# Minibinder mutants against a bacterial phytanoyl-CoA dioxygenase

Target, bacterial phytanoyl-CoA dioxygenase: MHGPESLRDTSYAVVRGMFDQATTERLAAICDRVLTQWRRAPRSDNPPAGPQANYMRHVNDPDYHRDHPDDLSFLLDALGSPKLVASIQTALQEDFLFALASLYFNPTGESEDGFWHKDKIGEEANVSKVPETGAGLQIQIALGPTEDLELVPGSHLRDYTEEEHAICIADDGLHNRSNEMPGALRLSLEPGDAALFTQLCIHRGRYHTDILRRTLMLSVKKRAAAEHSVRHRGLDYACDQPWFLLPGYLDGVSPEAQSFFQEFIDFYGPRWKARLTEMIKYSSLMLAMLESGENPFLDPPR

Starting binder: MDQEDIRFIERRFGDDIFQLYEQHKDAVRILEEDPDVSDHSEEELEMFRRLLPKVKEVVPAERRRQERERR

Co-folded model of the target and the binder:
């Protein structure tokens, strides 16, 4: 009961051996190289690098792959591979788009289990064909052995029980890191396995300093949810990846993976271009403000 | 400055400065590879290029401000 078709009933699915050993080892090496570069110069829209850092966004930022163009092509080819895309399609049973590629890794400071929660994605999920699967999926690709995800199967289909409410909600979340969540399942993954899950279930991450963690996270969003989101909230950081407009960004990617990413480009590209035009139009005004010393970011309050 | 300019400034400076910096950096990279991706004058592009180091300068100041508030 763990295949993609079971996700609607249980909130999750596991595909053993989504990638073979050689592919998994290559992905792990690419992600370790990217992580090393990120730690030296993290993107400013990411969490700060440091002892408590446990994830980074945009592993496919072309700056990480300037001297390694074959690594970028390999990464994108894996993220858009037919087996993975078919598994997501089976789980969602409606159209979806690429959204985000992230890397999760172990902190070096203090270990902690995360807090139990459901994501607040009901509005986007409710405009979709199958609302109970949420607005999209998260896909954890294990690059090493991991038990990083805990969830409560089936909790996406109902309200909190009294005990769940006491943990997740009561007292402003005072108890939301409890290790006593009823029915909690810790997913064990071997390298090359993928876990698909909906963020509508009760779930949390685990962040332990003494366990090497390397998880490539693919996020996808249902097309209906993406249409609703851009109409009502505009671009967010996940969909704001204008480097897909670069000539040759998809060079060397297989035709099937190119098709998957081309849908993302077709959907968001006009908005990326419009935002770029706006930024250029107002750049002289922003420059004058920043040079004058009237910029609140350069003159912080005492 | 007119009201539209004021609202634009308030919106951009009220946004996450870290996000603004990354958006600007990405845009410069794209325009260097394909200047025709957007409609602009040479002067507008030059002003845009000059903006990047100024926005980049603000990022460390904002991080120092956030560190002070954590104490």
């Amino acid at each position: 009961m763990h295949g993609p078709e079971s996700l609607r009933d249980t909130s999750y699915a596991v595909v053993r051996g989504m990638f073979d050993q050689a592919t998994t080892e290559r992905l792990a090496a690419i992600c370790d190289r990217v992580l090393t570069q990120w730690r030296r110069a993290p993107r400013s829209d990411n969490p700060p690098a440091g002892p408590q850092a446990n994830y980074m966004r945009h592993v496919n930022d072309p700056d990480y792959h300037r001297d390694h163009p074959d690594d970028l092509s390999f990464l994108l080819d894996a993220l858009g591979s037919p087996k993975l895309v078919a598994s997501i399609q089976t789980a969602l049973q409606e159209d979806f788009l690429f959204a985000l590629a992230s890397l999760y890794f172990n902190p070096t400071g203090e270990s902690e289990d995360g807090f139990w929660h459901k994501d607040k994605i009901g509005e986007e999920a409710n405009v979709s064909k199958v609302p109970e699967t949420g607005a999209g999926l998260q896909i954890q690709i294990a690059l090493g052995p991991t038990e990083d995800l805990e969830l409560v199967p089936g909790s996406h289909l109902r309200d909190y029980t009294e005990e769940e409410h006491a943990i997740c909600i009561a007292d402003d979340g005072l108890h939301n890191r409890s290790n006593e969540m009823p029915g909690a399942l810790r997913l064990s993954l071997e390298p090359g396995d993928a876990a698909l899950f909906t963020q509508l279930c009760i779930h949390r991450g685990r962040y332990h300093t003494d366990i090497l963690r390397r998880t490539l996270m693919l996020s996808v969003k249902k097309r209906a949810a993406a249409e609703h989101s851009v109409r009502h909230r505009g671009l967010d950081y996940a969909c704001d990846q204008p480097w897909f407009l670069l000539p040759g960004y998809l060079d060397g990617v297989s035709p099937e993976a190119q098709s998957f990413f081309q849908e993302f480009i077709d959907f968001y590209g006009p908005r990326w271009k419009a935002r770029l035009t706006e930024m250029i139009k107002y750049s002289s005004l922003m420059l004058a403000m920043l040079e004058s010393g009237e910029n609140p970011f350069l003159d912080p309050p005492r | 400055m007119d009201q539209e300019d004021i609202r634009f400034i308030e919106r951009r400076f009220g946004d996450d400065i870290f996000q603004l910096y990354e958006q600007h950096k990405d845009a410069v990279r794209i325009l260097e590879e394909d200047p025709d991706v957007s409609d602009h004058s040479e002067e507008e592009l030059e002003m845009f290029r000059r903006l990047l180091p100024k926005v980049k300068e603000v990022v460390p100041a904002e991080r120092r401000r956030q560190e002070r508030e954590r104490r």

Every structure and outcome here reflects how a prediction model sees the interface, not a laboratory measurement.

## I30F

How does I30F compare with the starting binder, the initial reference?

Predicted binding is weaker, so the reference stays. Binder Ile30 rests against target Pro242, Trp243 and Leu246, whereas the mutant cannot be placed reliably. A rigid ring may be too bulky here.

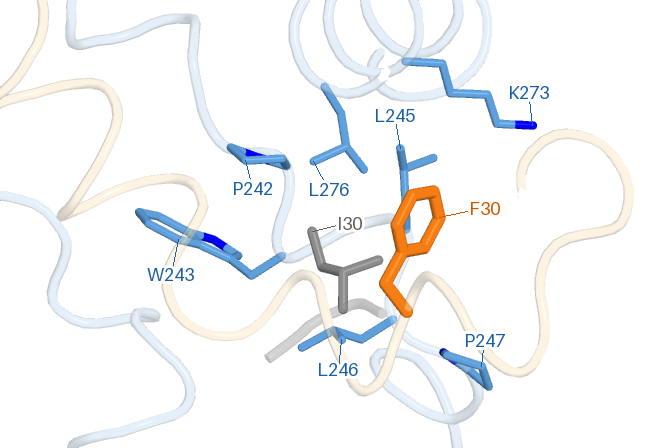
I30F, with the old side chain gray, the new one orange, and target residues including Pro242, Trp243 and Leu246 blue. These views use one predicted model apiece and draw its polar contacts as dashes; the discussion ignores those that don't recur across predictions.

## S38V/M47T

What does S38V/M47T do?

It is predicted to improve binding and becomes the reference. In the binder's loop, Ser38 only grazes the target, while Val38 sits against target Lys273 and Leu276, plausibly adding nonpolar contact. In helix 3, Thr47 keeps methionine's contact with target Ser284 and trades Leu287 for Ser283. Neither mutation can be credited alone.

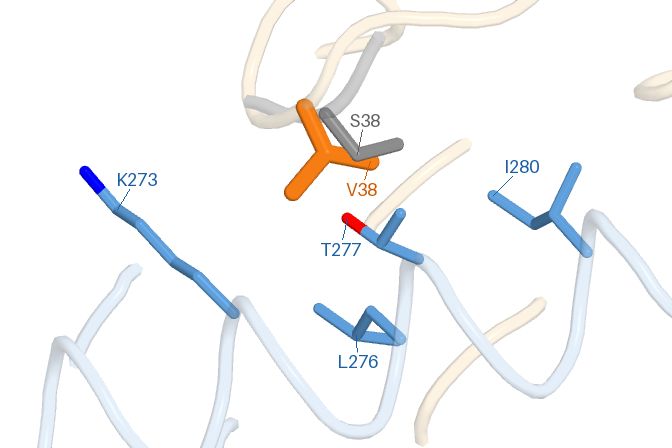
S38V beside target Lys273, Leu276, Thr277 and Ile280.

## I9S

How does I9S, in helix 1, fare?

Predicted binding is about the same, and Ile9 stays. Isoleucine touches target Leu285, Met289 and Pro301, while serine finds no lasting partner. The binder shifts, bringing its His24 and Val55 against target Phe297, which may compensate.

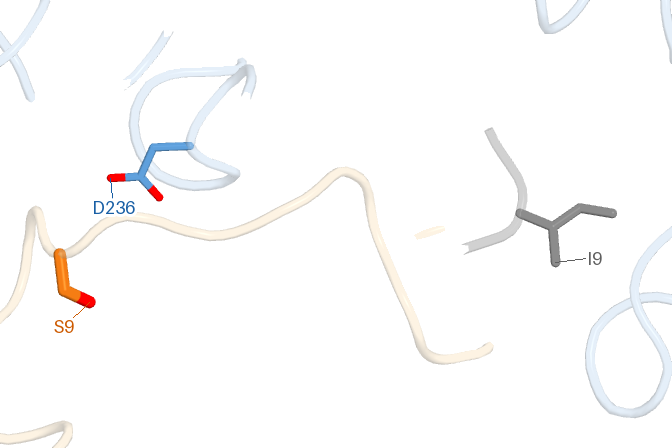
I9S near target Asp236, with the old binder laid onto the new pose.

## F8I

What follows from F8I in the same helix?

The mutant roughly matches the reference in silico and is set aside. Binder Phe8 meets target Glu278, Tyr282 and Met286; Ile8 keeps only Tyr282. New contacts from binder Met1 to target Leu285, Ala288 and Met289 may offset the loss.

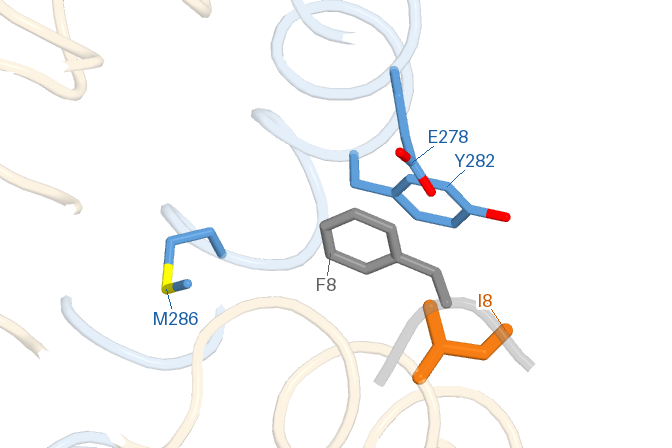
F8I with target Glu278, Tyr282 and Met286.

## F48M

Does F48M, in helix 3, change the prediction?

Predicted binding is stronger, making this the reference. Binder Met48 retains the ring's contacts with target Met279 and Ser283 but drops Ile280 in this model. That alone does not explain the gain, though a flexible chain may fit more easily.

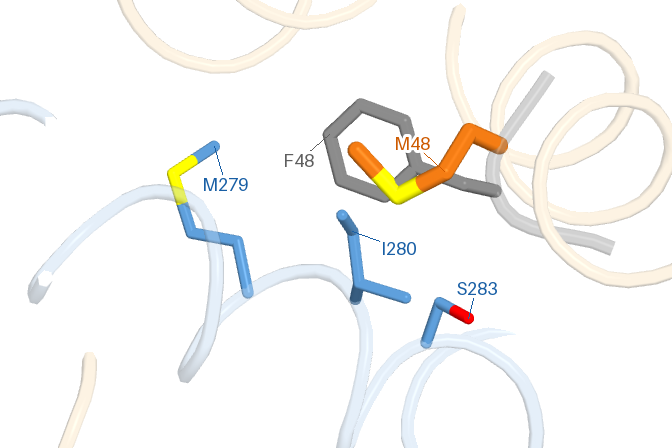
F48M with target Met279, Ile280 and Ser283.

## Y21S/R50I

Where does Y21S/R50I rank?

It underperforms in silico and is dropped. Binder Tyr21 only brushes target Ser44, and Ser21 has no stable contact. Ile50 still touches target Leu287 but cannot form arginine's salt bridge to Glu291. That lost charge pair is a plausible cause, although the mutations are not separated.

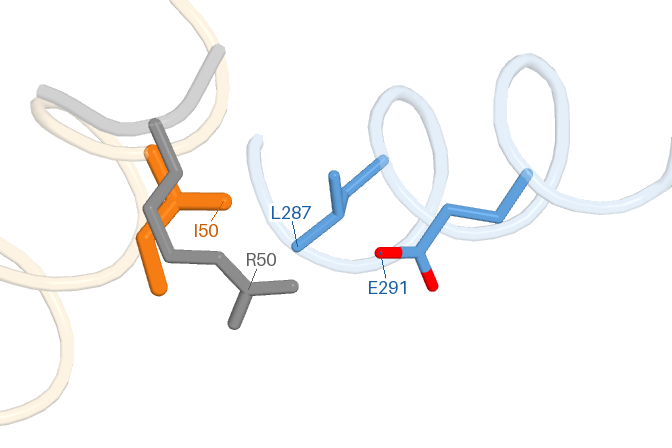
R50I beside target Leu287 and Glu291.

## I6W/R12K

What happens with I6W/R12K in helix 1?

Predicted binding holds steady, and the reference is unchanged. Binder Trp6 adds target Met289 and Pro301 to isoleucine's contacts with Glu294 and Pro296. Lys12, positive like arginine, preserves the salt bridge to target Glu278. The extra contact brings no evident net benefit.

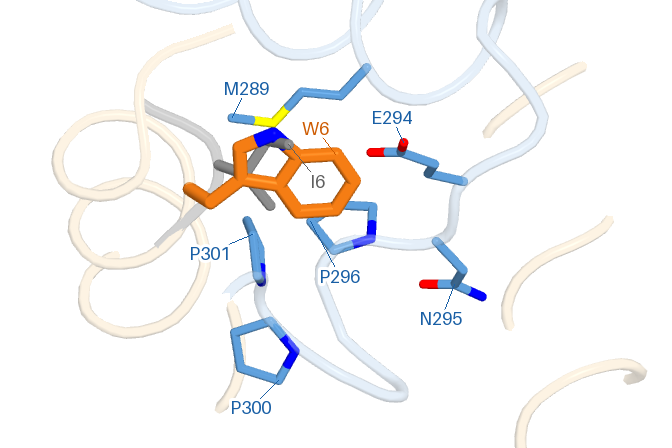
I6W among target Met289, Glu294, Pro296 and Pro301.

## R12Q/H24L

How does R12Q/H24L compare?

It comes out about level in silico, and neither mutation is kept. Binder Gln12 exchanges the salt bridge with target Glu278 for a backbone hydrogen bond to Arg275. Leu24 leans on target Met279 as histidine does. The bridge appears dispensable in this combination.

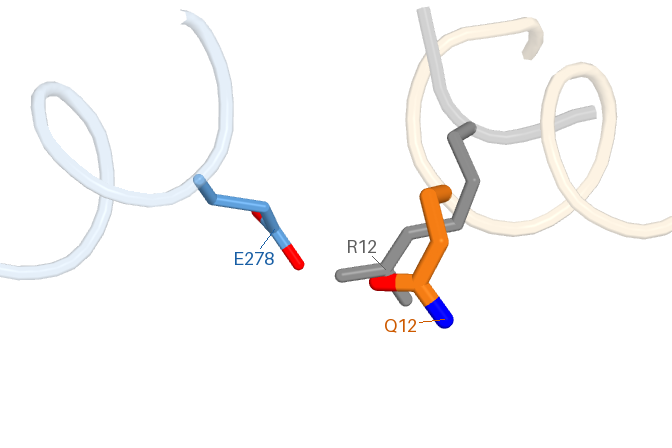
R12Q near target Glu278.

## D5I/D15L

What is the effect of D5I/D15L?

The pair is predicted to boost binding and is carried forward. Binder Asp5 touches target Leu285, whereas Ile5 lies against Met289, Gly293 and Glu294. In the binder's loop, Leu15 reaches target Arg275, where aspartate has no persistent partner. Nonpolar packing or reduced negative charge could contribute, from either position.

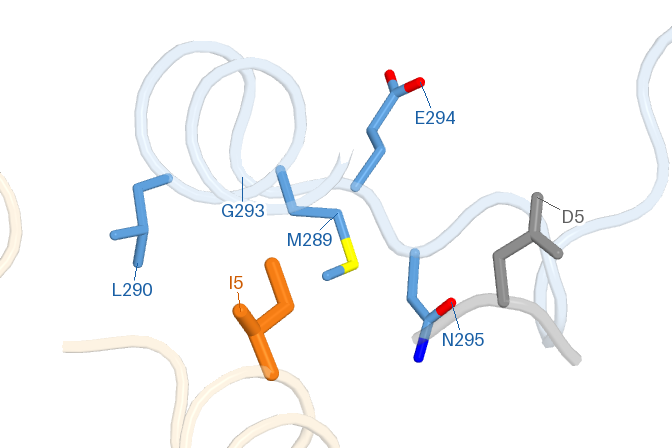
D5I with target Met289, Leu290, Gly293 and Glu294, the old binder overlaid on the new pose.

## E33M

Does E33M, in helix 2, make a difference?

Predicted binding is essentially unchanged, so Glu33 remains. Both side chains contact target Leu246, suggesting that their carbon stretches serve equally well regardless of charge.

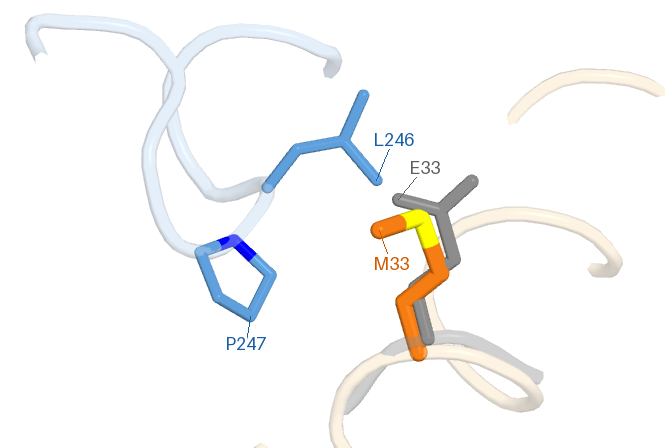
E33M beside target Leu246 and Pro247.

## L20F

How does L20F, also in helix 2, perform?

It outperforms the reference in silico and replaces it. Binder Leu20 hardly reaches target Met279, while Phe20 settles against both Met279 and Met286. Aromatic rings pair well with methionine, and the larger side chain probably fills space that leucine leaves open.

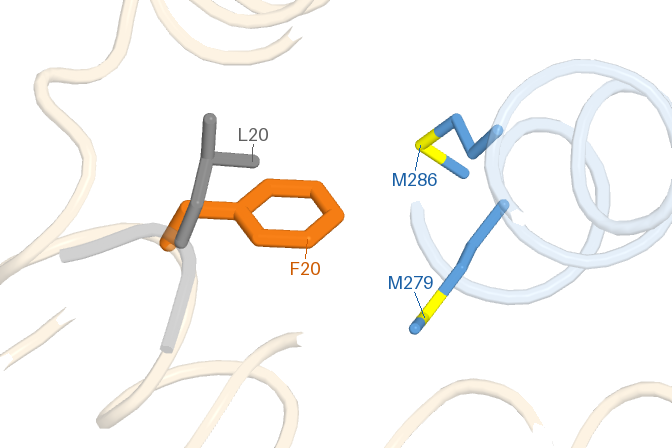
L20F with target Met279 and Met286.

## E22N/R29F

What comes of E22N/R29F?

Predicted binding is far weaker, and the reference stands. Binder Glu22 forms a salt bridge with target Arg43 and hydrogen bonds with Ser44, despite lying near Asp45 and Asp61. Asn22 instead bonds to target Tyr237. Position 29 leaves target Leu246 for Arg66, and binder Phe18 and Arg63 lose hydrogen bonds to Ser44. Disengagement from that target loop may be the cost, but either mutation could be responsible.

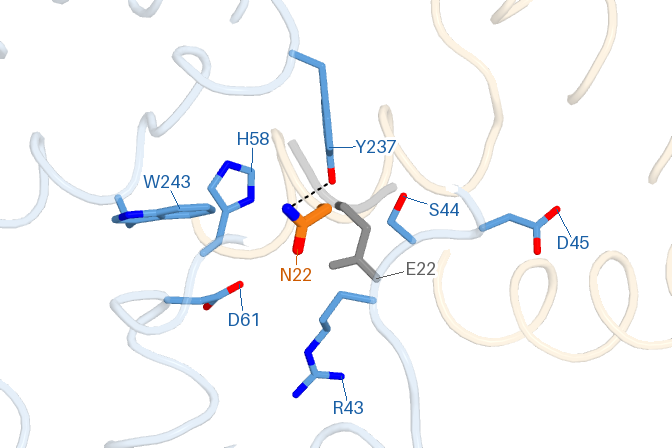
E22N with target Arg43, Ser44, Asp45 and Tyr237.

## F8N/L15K

How does the binder respond to F8N/L15K?

This mutant is predicted to impair binding and is not kept. Binder Phe8 now contacts target Tyr282, Leu285, Met286 and Met289, none of which polar Asn8 holds. Leu15 only skims target Arg275 in this reference, as Lys15 does Phe297. The binder shifts, and its Ile5 loses target Met286 and Leu290. Lost hydrophobic packing seems a likely cause, though F8N is not tested alone.

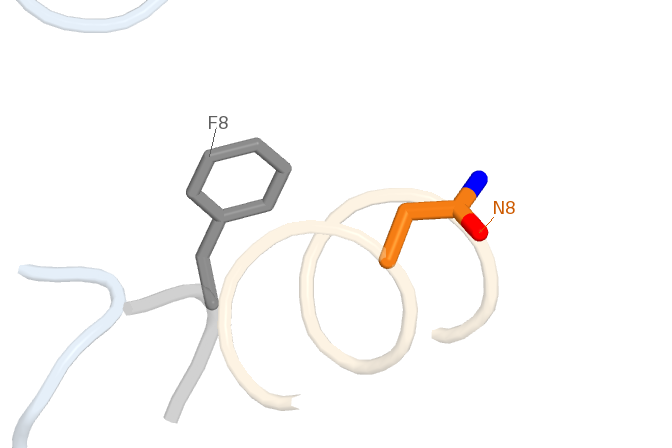
F8N with the old binder laid onto the new pose and no target residue close enough to draw.

## E22T

What does E22T do on its own?

Predicted binding is comparable, and Glu22 is retained. Binder Thr22 gives up the salt bridge to target Arg43 but keeps a hydrogen bond to Ser44 and contact with Asp45, without like-charge repulsion. Binder Arg29 also gains a salt bridge to target Asp63. Set beside E22N/R29F, this suggests that holding Ser44 may matter more than the charge.

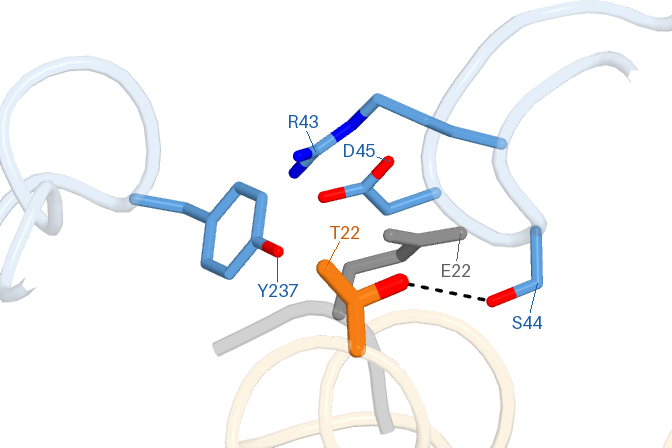
E22T beside target Arg43, Ser44, Asp45 and Tyr237.

## D5I/D15L/L20F/S38V/M47T/F48M

The best design overall carries these mutations. Its interface is confidently modelled, and its predicted binding is far stronger than the starting binder's.

Final binder: MDQEIIRFIERRFGLDIFQFYEQHKDAVRILEEDPDVVDHSEEELETMRRLLPKVKEVVPAERRRQERERR

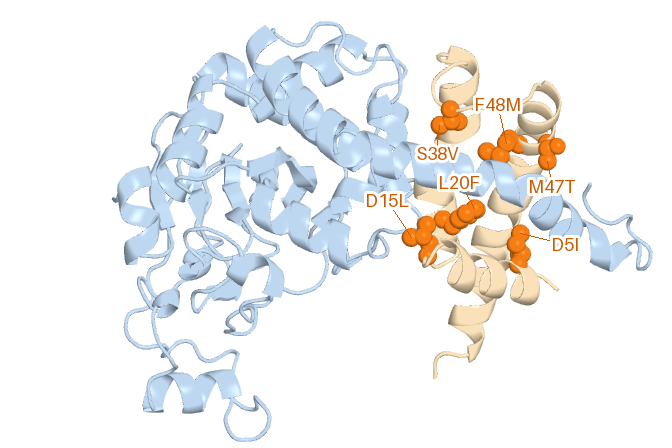
The whole final complex, with the target pale blue, the binder pale orange, and side chains that differ from the start as orange spheres.

The predictions favor nonpolar side chains along the target's methionine-rich helical surface from Met279 to Leu290: binder Ile5, Phe8, Phe13, Phe20, Met48 and Leu51. Single mutations support a ring at 20 and methionine at 48. Elsewhere, binder Ile30 covers target Pro242 and Leu246, and Val38 meets Leu276, although Val38, Thr47, Ile5 and Leu15 are favored only as members of pairs.

Around this core, the models favor a residue at binder position 22 that hydrogen-bonds to target Ser44, either glutamate or threonine, and probably a positive charge at 50 facing target Glu291. They argue against phenylalanine at 30 and against the combinations Y21S/R50I, F8N/L15K and especially E22N/R29F.